Antibody Fv variants against an isochorismatase family protein

The target is an isochorismatase family protein from a Deltaproteobacteria bacterium.

Target sequence: MRHANLLDRAQAALVLIDLQEGYRPALHAWERVVAASALLLRGARLLGVPLVVTEQYPRGVGHTASEVAAHFPPALTVVQKMTMSCCGAAQFMEQLRATGCRQVLVAGIETHACINQTVHDLVAAGYQVHVARDATSSRRRSDVEPAWEKMRVAGMLPTSSEQALLELVQSAEATEFKSLQRLLKETVLPPDPR

Starting Fv sequence: VH: QVQLVQSGAEVKKPGSSVKVSCKASGGDFSKYGTSWVRQAPGQGLEYLGEVALMLAIENYNKKFKGRVTITADKSTSTAYMELSSLRSEDTAVYYCARDSDDEDDYYSAFAYWGQGTMVTVSS VL: DVVMTQSPLSLPVTLGQPASISCRSSQSLLSASGINYLNWFQQRPGQSPRRLIYKASNRASGVPDRFSGSGSGTDFTLKISRVEAEDVGVYYCMQEYSVILTFGQGTKLEIK

Structure prediction before any mutation:
Amino acid sequence: MRHANLLDRAQAALVLIDLQEGYRPALHAWERVVAASALLLRGARLLGVPLVVTEQYPRGVGHTASEVAAHFPPALTVVQKMTMSCCGAAQFMEQLRATGCRQVLVAGIETHACINQTVHDLVAAGYQVHVARDATSSRRRSDVEPAWEKMRVAGMLPTSSEQALLELVQSAEATEFKSLQRLLKETVLPPDPR
Amino acid sequence: QVQLVQSGAEVKKPGSSVKVSCKASGGDFSKYGTSWVRQAPGQGLEYLGEVALMLAIENYNKKFKGRVTITADKSTSTAYMELSSLRSEDTAVYYCARDSDDEDDYYSAFAYWGQGTMVTVSS
Amino acid sequence: DVVMTQSPLSLPVTLGQPASISCRSSQSLLSASGINYLNWFQQRPGQSPRRLIYKASNRASGVPDRFSGSGSGTDFTLKISRVEAEDVGVYYCMQEYSVILTFGQGTKLEIK
């Protein structure tokens, strides 16, 4: 019997929030967030985990970072939004409900802005929400920790990209395990700048 | 409907600055960006940049970086474009433009245009 | 910067005949979602530009159905099925895939 707080690939969807080119010059730890988000996306595709992607005002902020967008499935419809919370965008809620998932794994930016508000709304809507710390950040480091703690108080479950993917694959006996192990070995997560 | 009304024509000397205003009525001024585009006589359209107040976004065409400053005043629903160190090549009609606020057309660019402001730079 | 190239630059047309304007982008304007970030504008003599087509193929409100847009990726076309006297002006394509928007050079449509 498996504890309900572990990610189950039959119950999980990956939500990638607003990881857009406009933030590249200013986001704290951009290279790490992009590498971790790409790892999560590639792992989710390998394991058949549904994907929902949002972009905030892409006309002014740019599109999803090319390093991540290169791994998008061919039928993906990116949700454009002007709201902080993704739950304020009807198309986001439609796509998420269509997955039938009860668990949501969150990556993207900014931790204190769209991530924070989306996590609170998803918890209130009855989803079990996991956030991959290594796949999130803000422009200022001082904004990250307060948002993280606030999300934890709301019932968000902390995780990391590798931790989440290992929970999703569950066992070394899974058909996809060798492919996942190769993906993990080839992915380099840069250290945060200081 | 969004309407954009710009300030009147200006004649300037080389080396000076010009500030053109664009007053919006209708729509949510603070939510969406105001862009600036210019057109030299007999020439095509050229994008200068934008400012979107709610998102704290400033995008400037690097061709004009350092000389163009775009600002906005939420209380008056007015955007401004200032171009400094004017040259004769800056003689143009300057337009403000705003994107659609309609999700159904994906907030497509430049649904609304101002009437244009002629700026003439001559000695 | 994304370079937009239009052809022809001058297009004399007989009233009632079709017209076609080509626009080519230096990079793909097709997003991962299958949306082409290309718009078409008309500028009549002495007027501000007016949006005709958004996202490659969708007519803006109030635009006659004789105007149509097509194409994907790097190659786009604006067509006028039957040119009318009011269609005289300059036509511009513009990409909005990049946050720094760029226009084609313009195509001047004239009645011959």
């Amino acid at each position: 019997m498996r504890h309900a707080n572990l990610l189950d690939r039959a119950q999980a969807a990956l939500v990638l929030i607003d990881l857009q080119e406009g933030y590249r010059p200013a986001l704290h730890a951009w290279e790490r967030v992009v590498a971790a988000s790409a790892l999560l996306l590639r792992g989710a595709r390998l394991l058949g985990v549904p994907l929902v992607v949002t972009e905030q005002y892409p006309r002014g902020v740019g599109h999803t970072a090319s390093e991540v967008a290169a791994h998008f499935p061919p039928a993906l419809t990116v949700v454009q939004k002007m709201t902080m919370s993704c739950c304020g965008a009807a198309q986001f809620m439609e796509q998420l409900r269509a997955t039938g998932c009860r668990q949501v794994l969150v990556a993207g930016i900014e931790t204190h802005a769209c991530i924070n508000q989306t996590v609170h709304d998803l918890v209130a809507a009855g989803y079990q929400v996991h956030v991959a710390r290594d796949a999130t950040s803000s422009r200022r480091r001082s904004d990250v920790e307060p948002a993280w703690e606030k999300m934890r108080v709301a019932g968000m479950l902390p995780t990391s990209s590798e931790q989440a993917l290992l929970e999703l694959v569950q066992s070394a006996e899974a058909t996809e395990f060798k492919s996942l192990q190769r993906l993990l070995k080839e992915t380099v997560l840069p250290p945060d700048p200081r | 409907q969004v309407q954009l009304v710009q300030s009147g024509a200006e004649v300037k000397k080389p080396g000076s600055s010009v500030k053109v205003s664009c007053k919006a009525s209708g729509g949510d001024f603070s939510k969406y960006g105001t862009s600036w585009v210019r057109q030299a006589p007999g020439q095509g359209l050229e994008y200068l940049g934008e400012v979107a107040l709610m998102l704290a976004i400033e995008n400037y065409n690097k061709k004009f970086k350092g000389r163009v400053t775009i600002t906005a005043d939420k209380s008056t629903s007015t955007a401004y474009m200032e171009l400094s160190s004017l040259r004769s090549e800056d003689t143009a009609v300057y337009y403000c433009a705003r994107d659609s606020d309609d999700e159904d057309d994906y907030y497509s660019a430049f649904a609304y245009w101002g009437q244009g402001t002629m700026v003439t730079v001559s000695s | 910067d994304v370079v937009m190239t239009q052809s022809p630059l001058s297009l004399p047309v007989t009233l009632g005949q079709p017209a076609s304007i080509s626009c080519r982008s230096s990079q793909s304007l097709l997003s991962a979602s299958g949306i082409n970030y290309l718009n078409w504008f008309q500028q009549r003599p002495g007027q501000s530009p007016r949006r005709l087509i958004y996202k490659a193929s969708n007519r803006a409100s109030g635009v006659p159905d004789r105007f149509s847009g097509s194409g994907s990726g790097t190659d786009f076309t604006l067509k006028i099925s039957r040119v009318e006297a009011e269609d005289v002006g300059v036509y511009y394509c513009m990409q909005e895939y990049s946050v720094i928007l760029t226009f084609g050079q313009g195509t001047k449509l004239e009645i011959k």

All structures and effects on binding described here are computed, and none has been measured.

Should L:A32L be adopted, the target is predicted to be held more weakly. (H: and L: mark the binder's heavy and light chains, unprefixed residues are the target's, and numbering is sequential along each chain.) In CDR-L1, L:Ala32 rests against Phe72. Leucine meets Ala69 instead, while H:Tyr107 picks up Lys81. The larger side chain probably fits poorly beside Phe72, and the parent sequence keeps alanine.

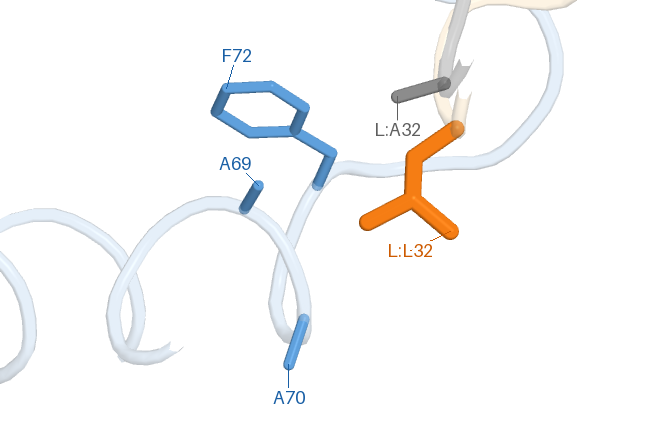
L:A32L near Ala69, Ala70 and Phe72, with the old side chain gray, the new one orange and target residues blue. Dashes in these pictures mark polar contacts in a single prediction; the discussion ignores those that don't recur across predictions.

Relative to the parent sequence, H:I57T together with H:F110W is predicted to strongly disfavor complex formation. H:Ile57 in CDR-H2 lies against Tyr57, Gly60 and Val61, whereas H:Phe110 in CDR-H3 only grazes Arg59. The variant cannot be placed reliably on the target. Threonine may supply too little nonpolar surface, or tryptophan may crowd the site, but their effects cannot be separated. Neither is kept.

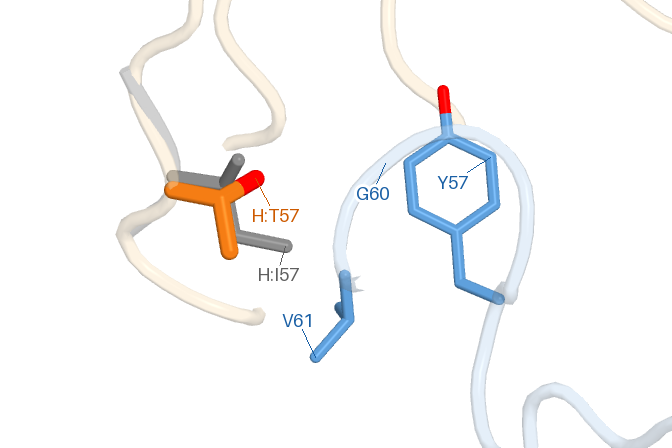
H:I57T with target residues Tyr57, Gly60 and Val61.

For H:Y106P, the computed effect on binding is neutral. Tyrosine and proline at this CDR-H3 position both just brush Gln80. Nearby, H:Leu55 gains contact with Met82 and H:Tyr107 with Tyr57, while H:Tyr32 loses Met82. The ring at H:106 appears to contribute little, though the replacement is not carried forward.

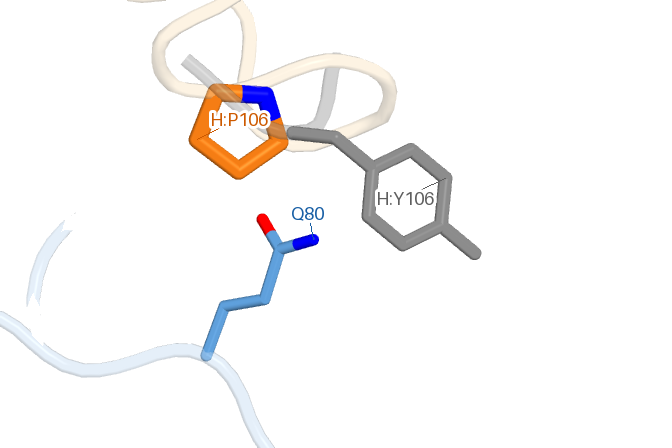
H:Y106P beside target residue Gln80.

With H:G33W in place, the Fv is expected to hold the target more weakly. H:Gly33 in CDR-H1 hardly reaches Tyr57, while tryptophan hydrogen-bonds to it and packs against both Tyr57 and Met82. These added contacts do not explain the result, although fitting so large a ring in place of glycine may introduce strain. Glycine stays.

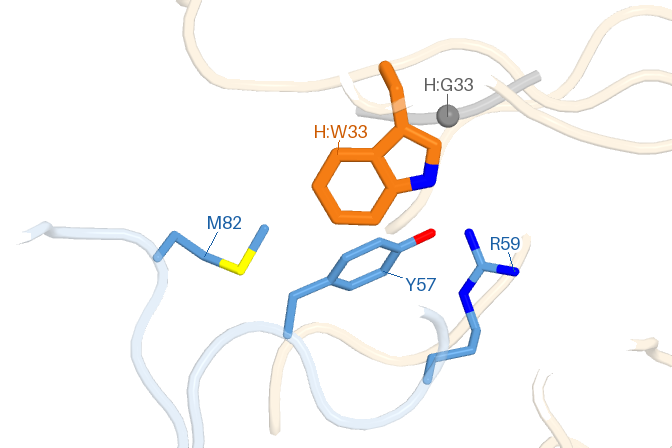
H:G33W with target residues Tyr57, Arg59 and Met82.

Compared with the parent sequence, H:D99R seems in the model to disfavor complex formation severely. H:Asp99 in CDR-H3 forms a salt bridge with Arg59, and the variant has no dependable bound arrangement. Placing a long, positive side chain beside the target's arginine plausibly turns attraction into repulsion. The replacement is dropped.

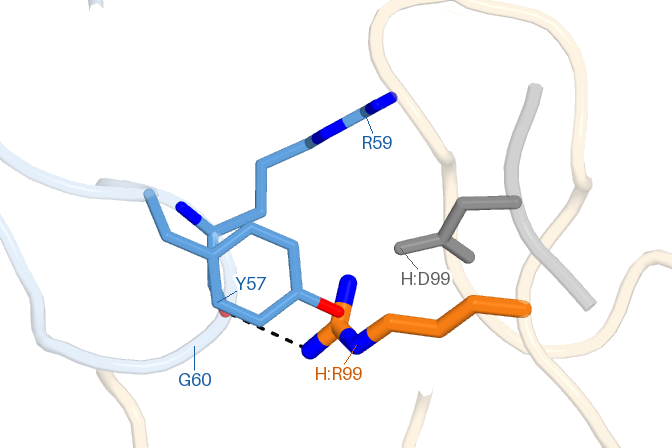
H:D99R with target residues Tyr57, Arg59 and Gly60.

For H:D99W, the predicted effect is highly unfavorable for binding. Again the complex is too uncertain for new contacts to be read. Tryptophan cannot reproduce the aspartate's salt bridge to Arg59, and since it is uncharged, the result suggests that bulk and loss of the acid can be damaging even without repulsion. Aspartate is retained.

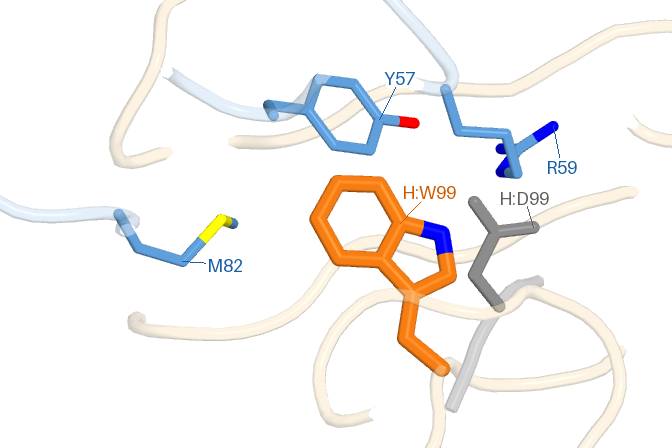
H:D99W with target residues Tyr57, Arg59 and Met82.

Should H:Y32F be adopted, the target is expected to be held about equally tightly. Either ring at this CDR-H1 position sits against Met82. Phenylalanine lacks only the hydroxyl, so that group appears dispensable for packing against the methionine. The parent sequence is unchanged.

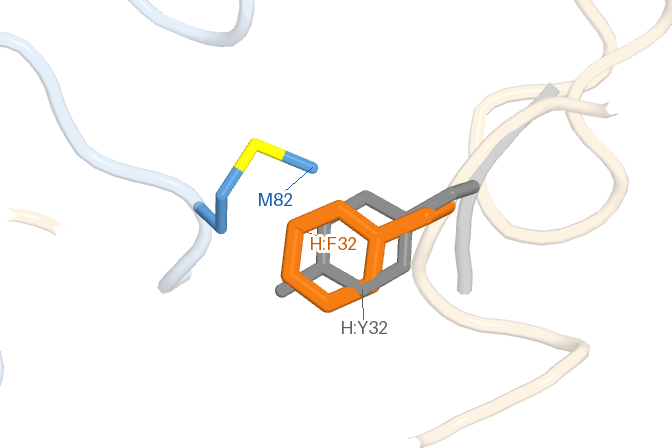
H:Y32F beside target residue Met82.

Relative to the parent sequence, H:S35D is predicted to leave complex formation essentially unaffected. The hydrogen bond from H:Ser35 in CDR-H1 to Arg59 becomes a salt bridge. H:Tyr47 also gains a hydrogen bond to Arg59, while H:Leu55 loses Tyr57. With H:Glu50 and H:Asp99 already paired to this arginine, another acid may only repay the cost of removing it from water. Serine stays.

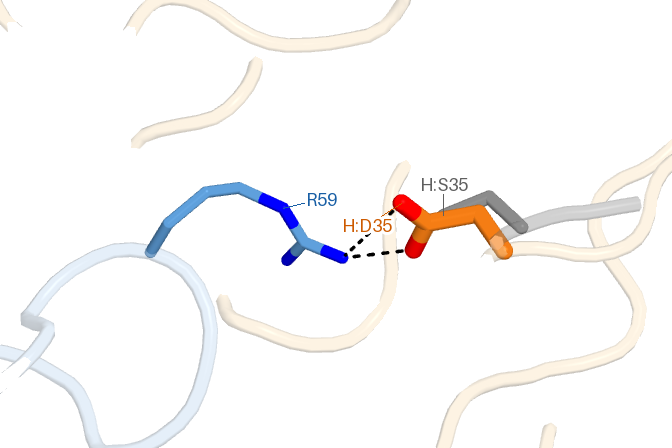
H:S35D beside target residue Arg59.

For H:N59L, the modelled effect on binding is strongly unfavorable. H:Asn59 in CDR-H2 hydrogen-bonds to the backbone of Gly60, and the leucine variant yields no trustworthy complex. Leucine is similar in size but has no polar side-chain group, which points to that hydrogen bond as an important anchor. Asparagine is kept.

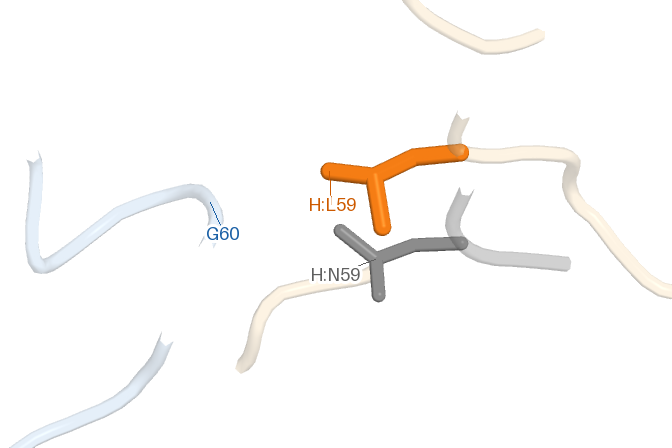
H:N59L beside target residue Gly60.

If H:A52M and L:G34R are adopted together, the target is predicted to be held more tightly. In CDR-H2, H:Ala52 scarcely reaches Tyr57, whereas the longer, flexible methionine packs against it. In CDR-L1, L:Gly34 has no consistent target contact and arginine only skims Pro74 and Leu76, though neighboring L:Ser33 gains contact with Thr77. Fuller packing around Tyr57 is a plausible cause, but neither replacement is tested alone. Both enter the parent sequence.

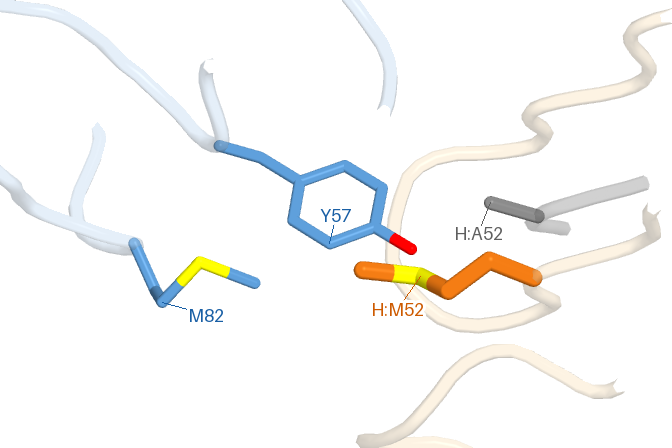
H:A52M with target residues Tyr57 and Met82.

Against this updated parent sequence, H:E50V is computed to disfavor complex formation. H:Glu50 in CDR-H2 makes a hydrogen bond to Tyr57 and a salt bridge with Arg59, while valine merely rests against the arginine. L:Glu96 also loses its contact with Arg59. H:Glu103 gains packing and a hydrogen bond to the backbone at Gln91, apparently too little to offset the lost polar interactions. Glutamate stays.

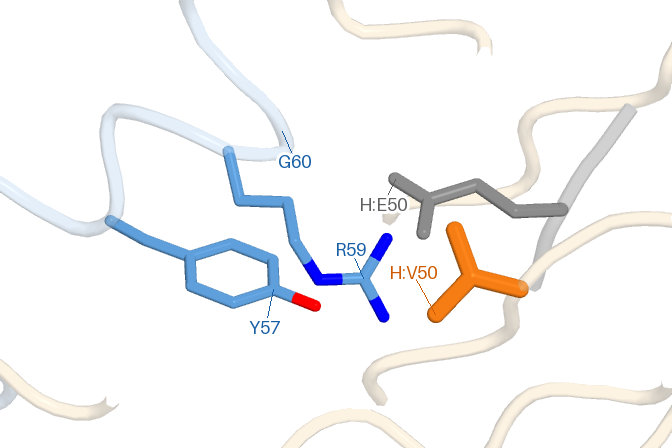
H:E50V with target residues Tyr57, Arg59 and Gly60.

For H:Y107L, the predicted effect is neutral for binding. H:Tyr107 in CDR-H3 lies against Met82, and leucine reaches both Met82 and Tyr57. H:Asp99 adds packing against Arg59, while L:Ser33 loses Thr77 and Val78 and L:Glu96 loses Arg59. A sizable aliphatic side chain seems able to stand in for the ring, but the parent sequence keeps tyrosine.

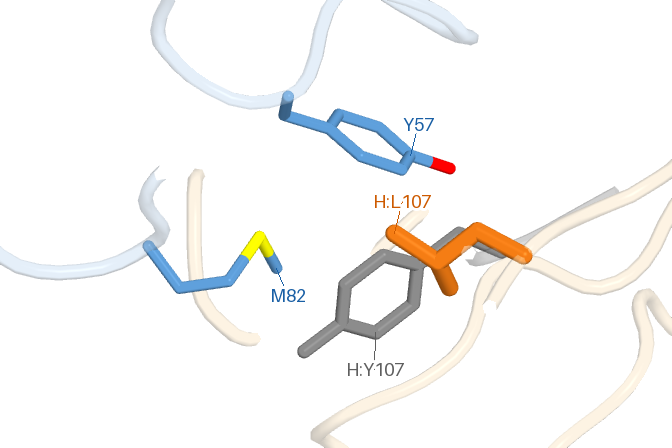
H:Y107L with target residues Tyr57 and Met82.

Should H:Y106I be adopted, the Fv is expected to hold the target more tightly. In the current parent sequence H:Tyr106 packs against Gln80, yet isoleucine makes no lasting contact with the target. Its neighbor H:Tyr107 gains Tyr57, while the contacts of L:Ser33 with Thr77 and Val78 and of L:Glu96 with Arg59 disappear. The benefit may come indirectly from the shape of CDR-H3. Contacts alone do not settle this, because proline also brings H:Tyr107 onto Tyr57 in the earlier parent sequence, without benefit. Isoleucine is carried forward.

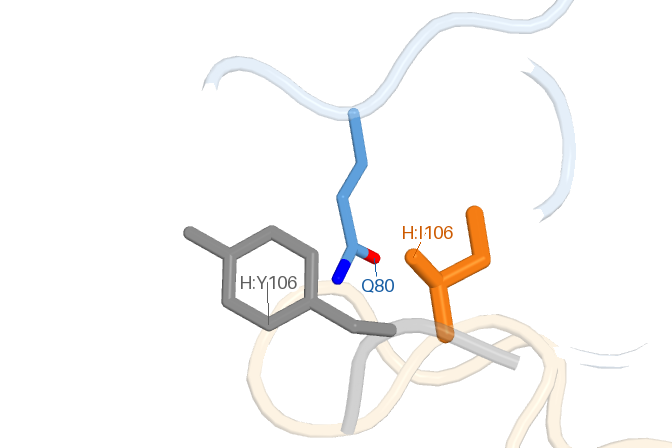
H:Y106I beside target residue Gln80.

Relative to the parent sequence, H:Y107G seems in the model to disfavor complex formation. H:Tyr107 now covers Tyr57 and Met82, whereas glycine makes only glancing contact with Tyr57 and Arg59. H:Ile106 takes up contact with Met82 as H:Leu55 loses it, and L:Glu96 regains Arg59. Given that leucine is tolerated, the position probably needs nonpolar bulk, and glycine may also loosen the loop. Tyrosine is retained.

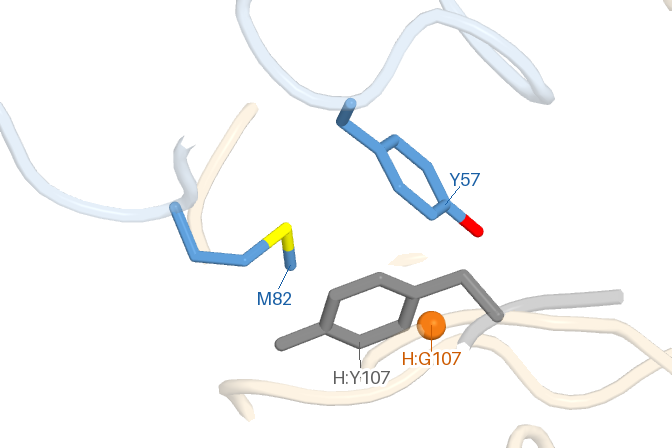
H:Y107G with target residues Tyr57 and Met82.

For H:D99L, the computed effect on binding is unfavorable. Here H:Asp99 both hydrogen-bonds to Tyr57 and pairs with the charge of Arg59, and leucine offers only packing against Tyr57. H:Tyr107 loses Tyr57, while in CDR-L3 the L:Val99 backbone gains a hydrogen bond to Arg59 and L:Leu101 packs against the same residue. These gains apparently do not make up for the missing carboxylate, and leucine is not kept.

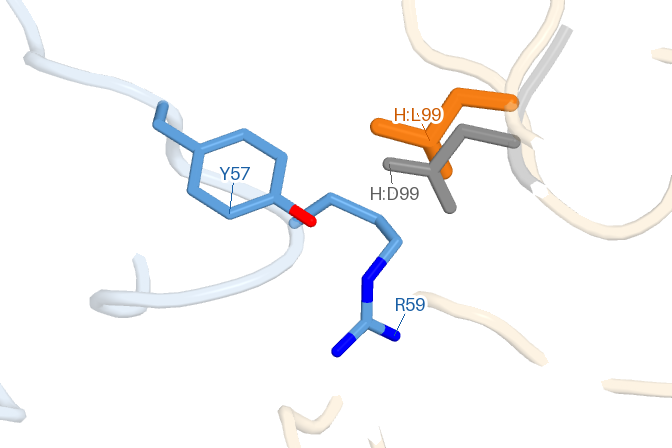
H:D99L with target residues Tyr57 and Arg59.

With H:D99E in place, the target is predicted to be held more tightly. Glutamate, one methylene longer, keeps the hydrogen bond to Tyr57 and adds packing against it, but gives up the salt bridge. Arg59 is met instead by the L:Val99 backbone and by L:Leu101. The leucine variant has those light-chain contacts too, so the advantage more likely lies in combining packing with a hydrogen bond at Tyr57. Glutamate joins the parent sequence.

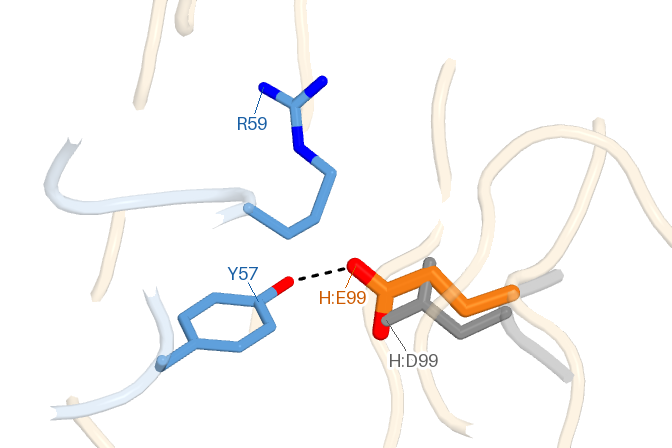
H:D99E with target residues Tyr57 and Arg59.

Compared with that parent sequence, H:E50D is predicted to leave complex formation about unchanged. In this setting H:Glu50 hydrogen-bonds to Tyr57 without bridging to Arg59, and the shorter aspartate trades that bond for a salt bridge to the arginine. The two interactions appear to be of similar value, and glutamate stays.

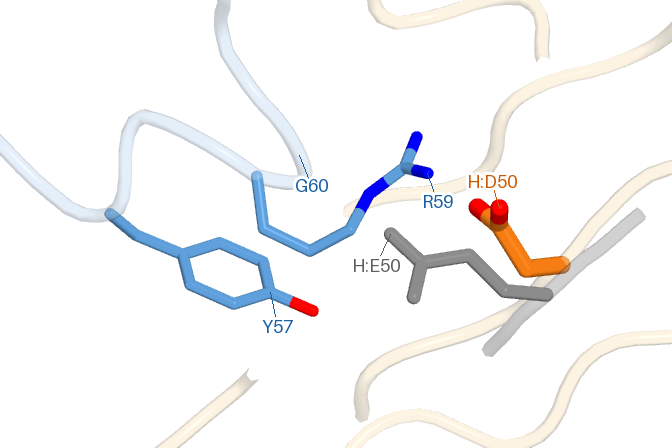
H:E50D with target residues Tyr57, Arg59 and Gly60.

The best design overall carries H:A52M, H:D99E, H:Y106I and L:G34R. It is predicted to bind far better than the starting Fv, and its interface is modelled with confidence.

Final Fv sequence: VH: QVQLVQSGAEVKKPGSSVKVSCKASGGDFSKYGTSWVRQAPGQGLEYLGEVMLMLAIENYNKKFKGRVTITADKSTSTAYMELSSLRSEDTAVYYCARESDDEDDIYSAFAYWGQGTMVTVSS VL: DVVMTQSPLSLPVTLGQPASISCRSSQSLLSASRINYLNWFQQRPGQSPRRLIYKASNRASGVPDRFSGSGSGTDFTLKISRVEAEDVGVYYCMQEYSVILTFGQGTKLEIK

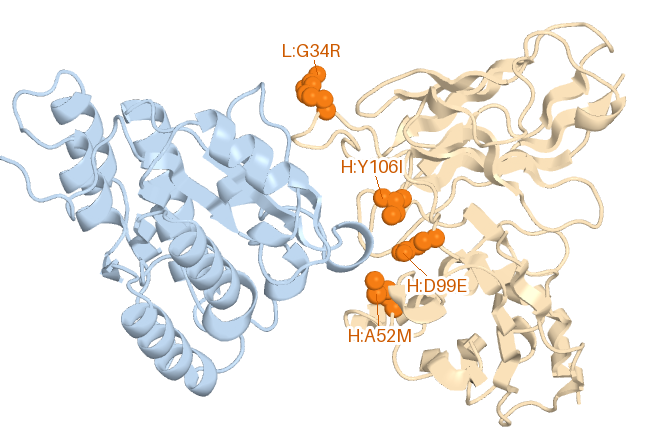
The whole final complex, with the target pale blue, the binder pale orange and side chains that differ from the start as orange spheres.

The predictions favor a binder that surrounds the target's Tyr57 and Met82 with substantial nonpolar side chains. H:Met52 and H:Ile57 meet Tyr57, H:Met54 meets Met82, and H:Leu55 and H:Tyr107 span both, with leucine an acceptable alternative at H:107. They also favor acids near Tyr57 and Arg59, preferably glutamate at H:99 and either acid at H:50, along with asparagine at H:59 to bond to the Gly60 backbone. Isoleucine is preferred at H:106 despite lacking a steady contact.

On the light chain, the favored design keeps a small L:Ala32 against Phe72 and the rings of L:Tyr37 and L:Tyr97 against His63. L:Tyr37 and L:Ser33 hydrogen-bond to Gln80 and the Val78 backbone, respectively, while L:Val99 and L:Leu101 hold Arg59.

The predictions argue against large side chains at H:33 and L:32, glycine at H:107, nonpolar replacements at H:50, H:59 or H:99, a positive charge at H:99, and the combination of H:I57T with H:F110W. Extra contacts, even another salt bridge to Arg59, do not by themselves improve predicted binding.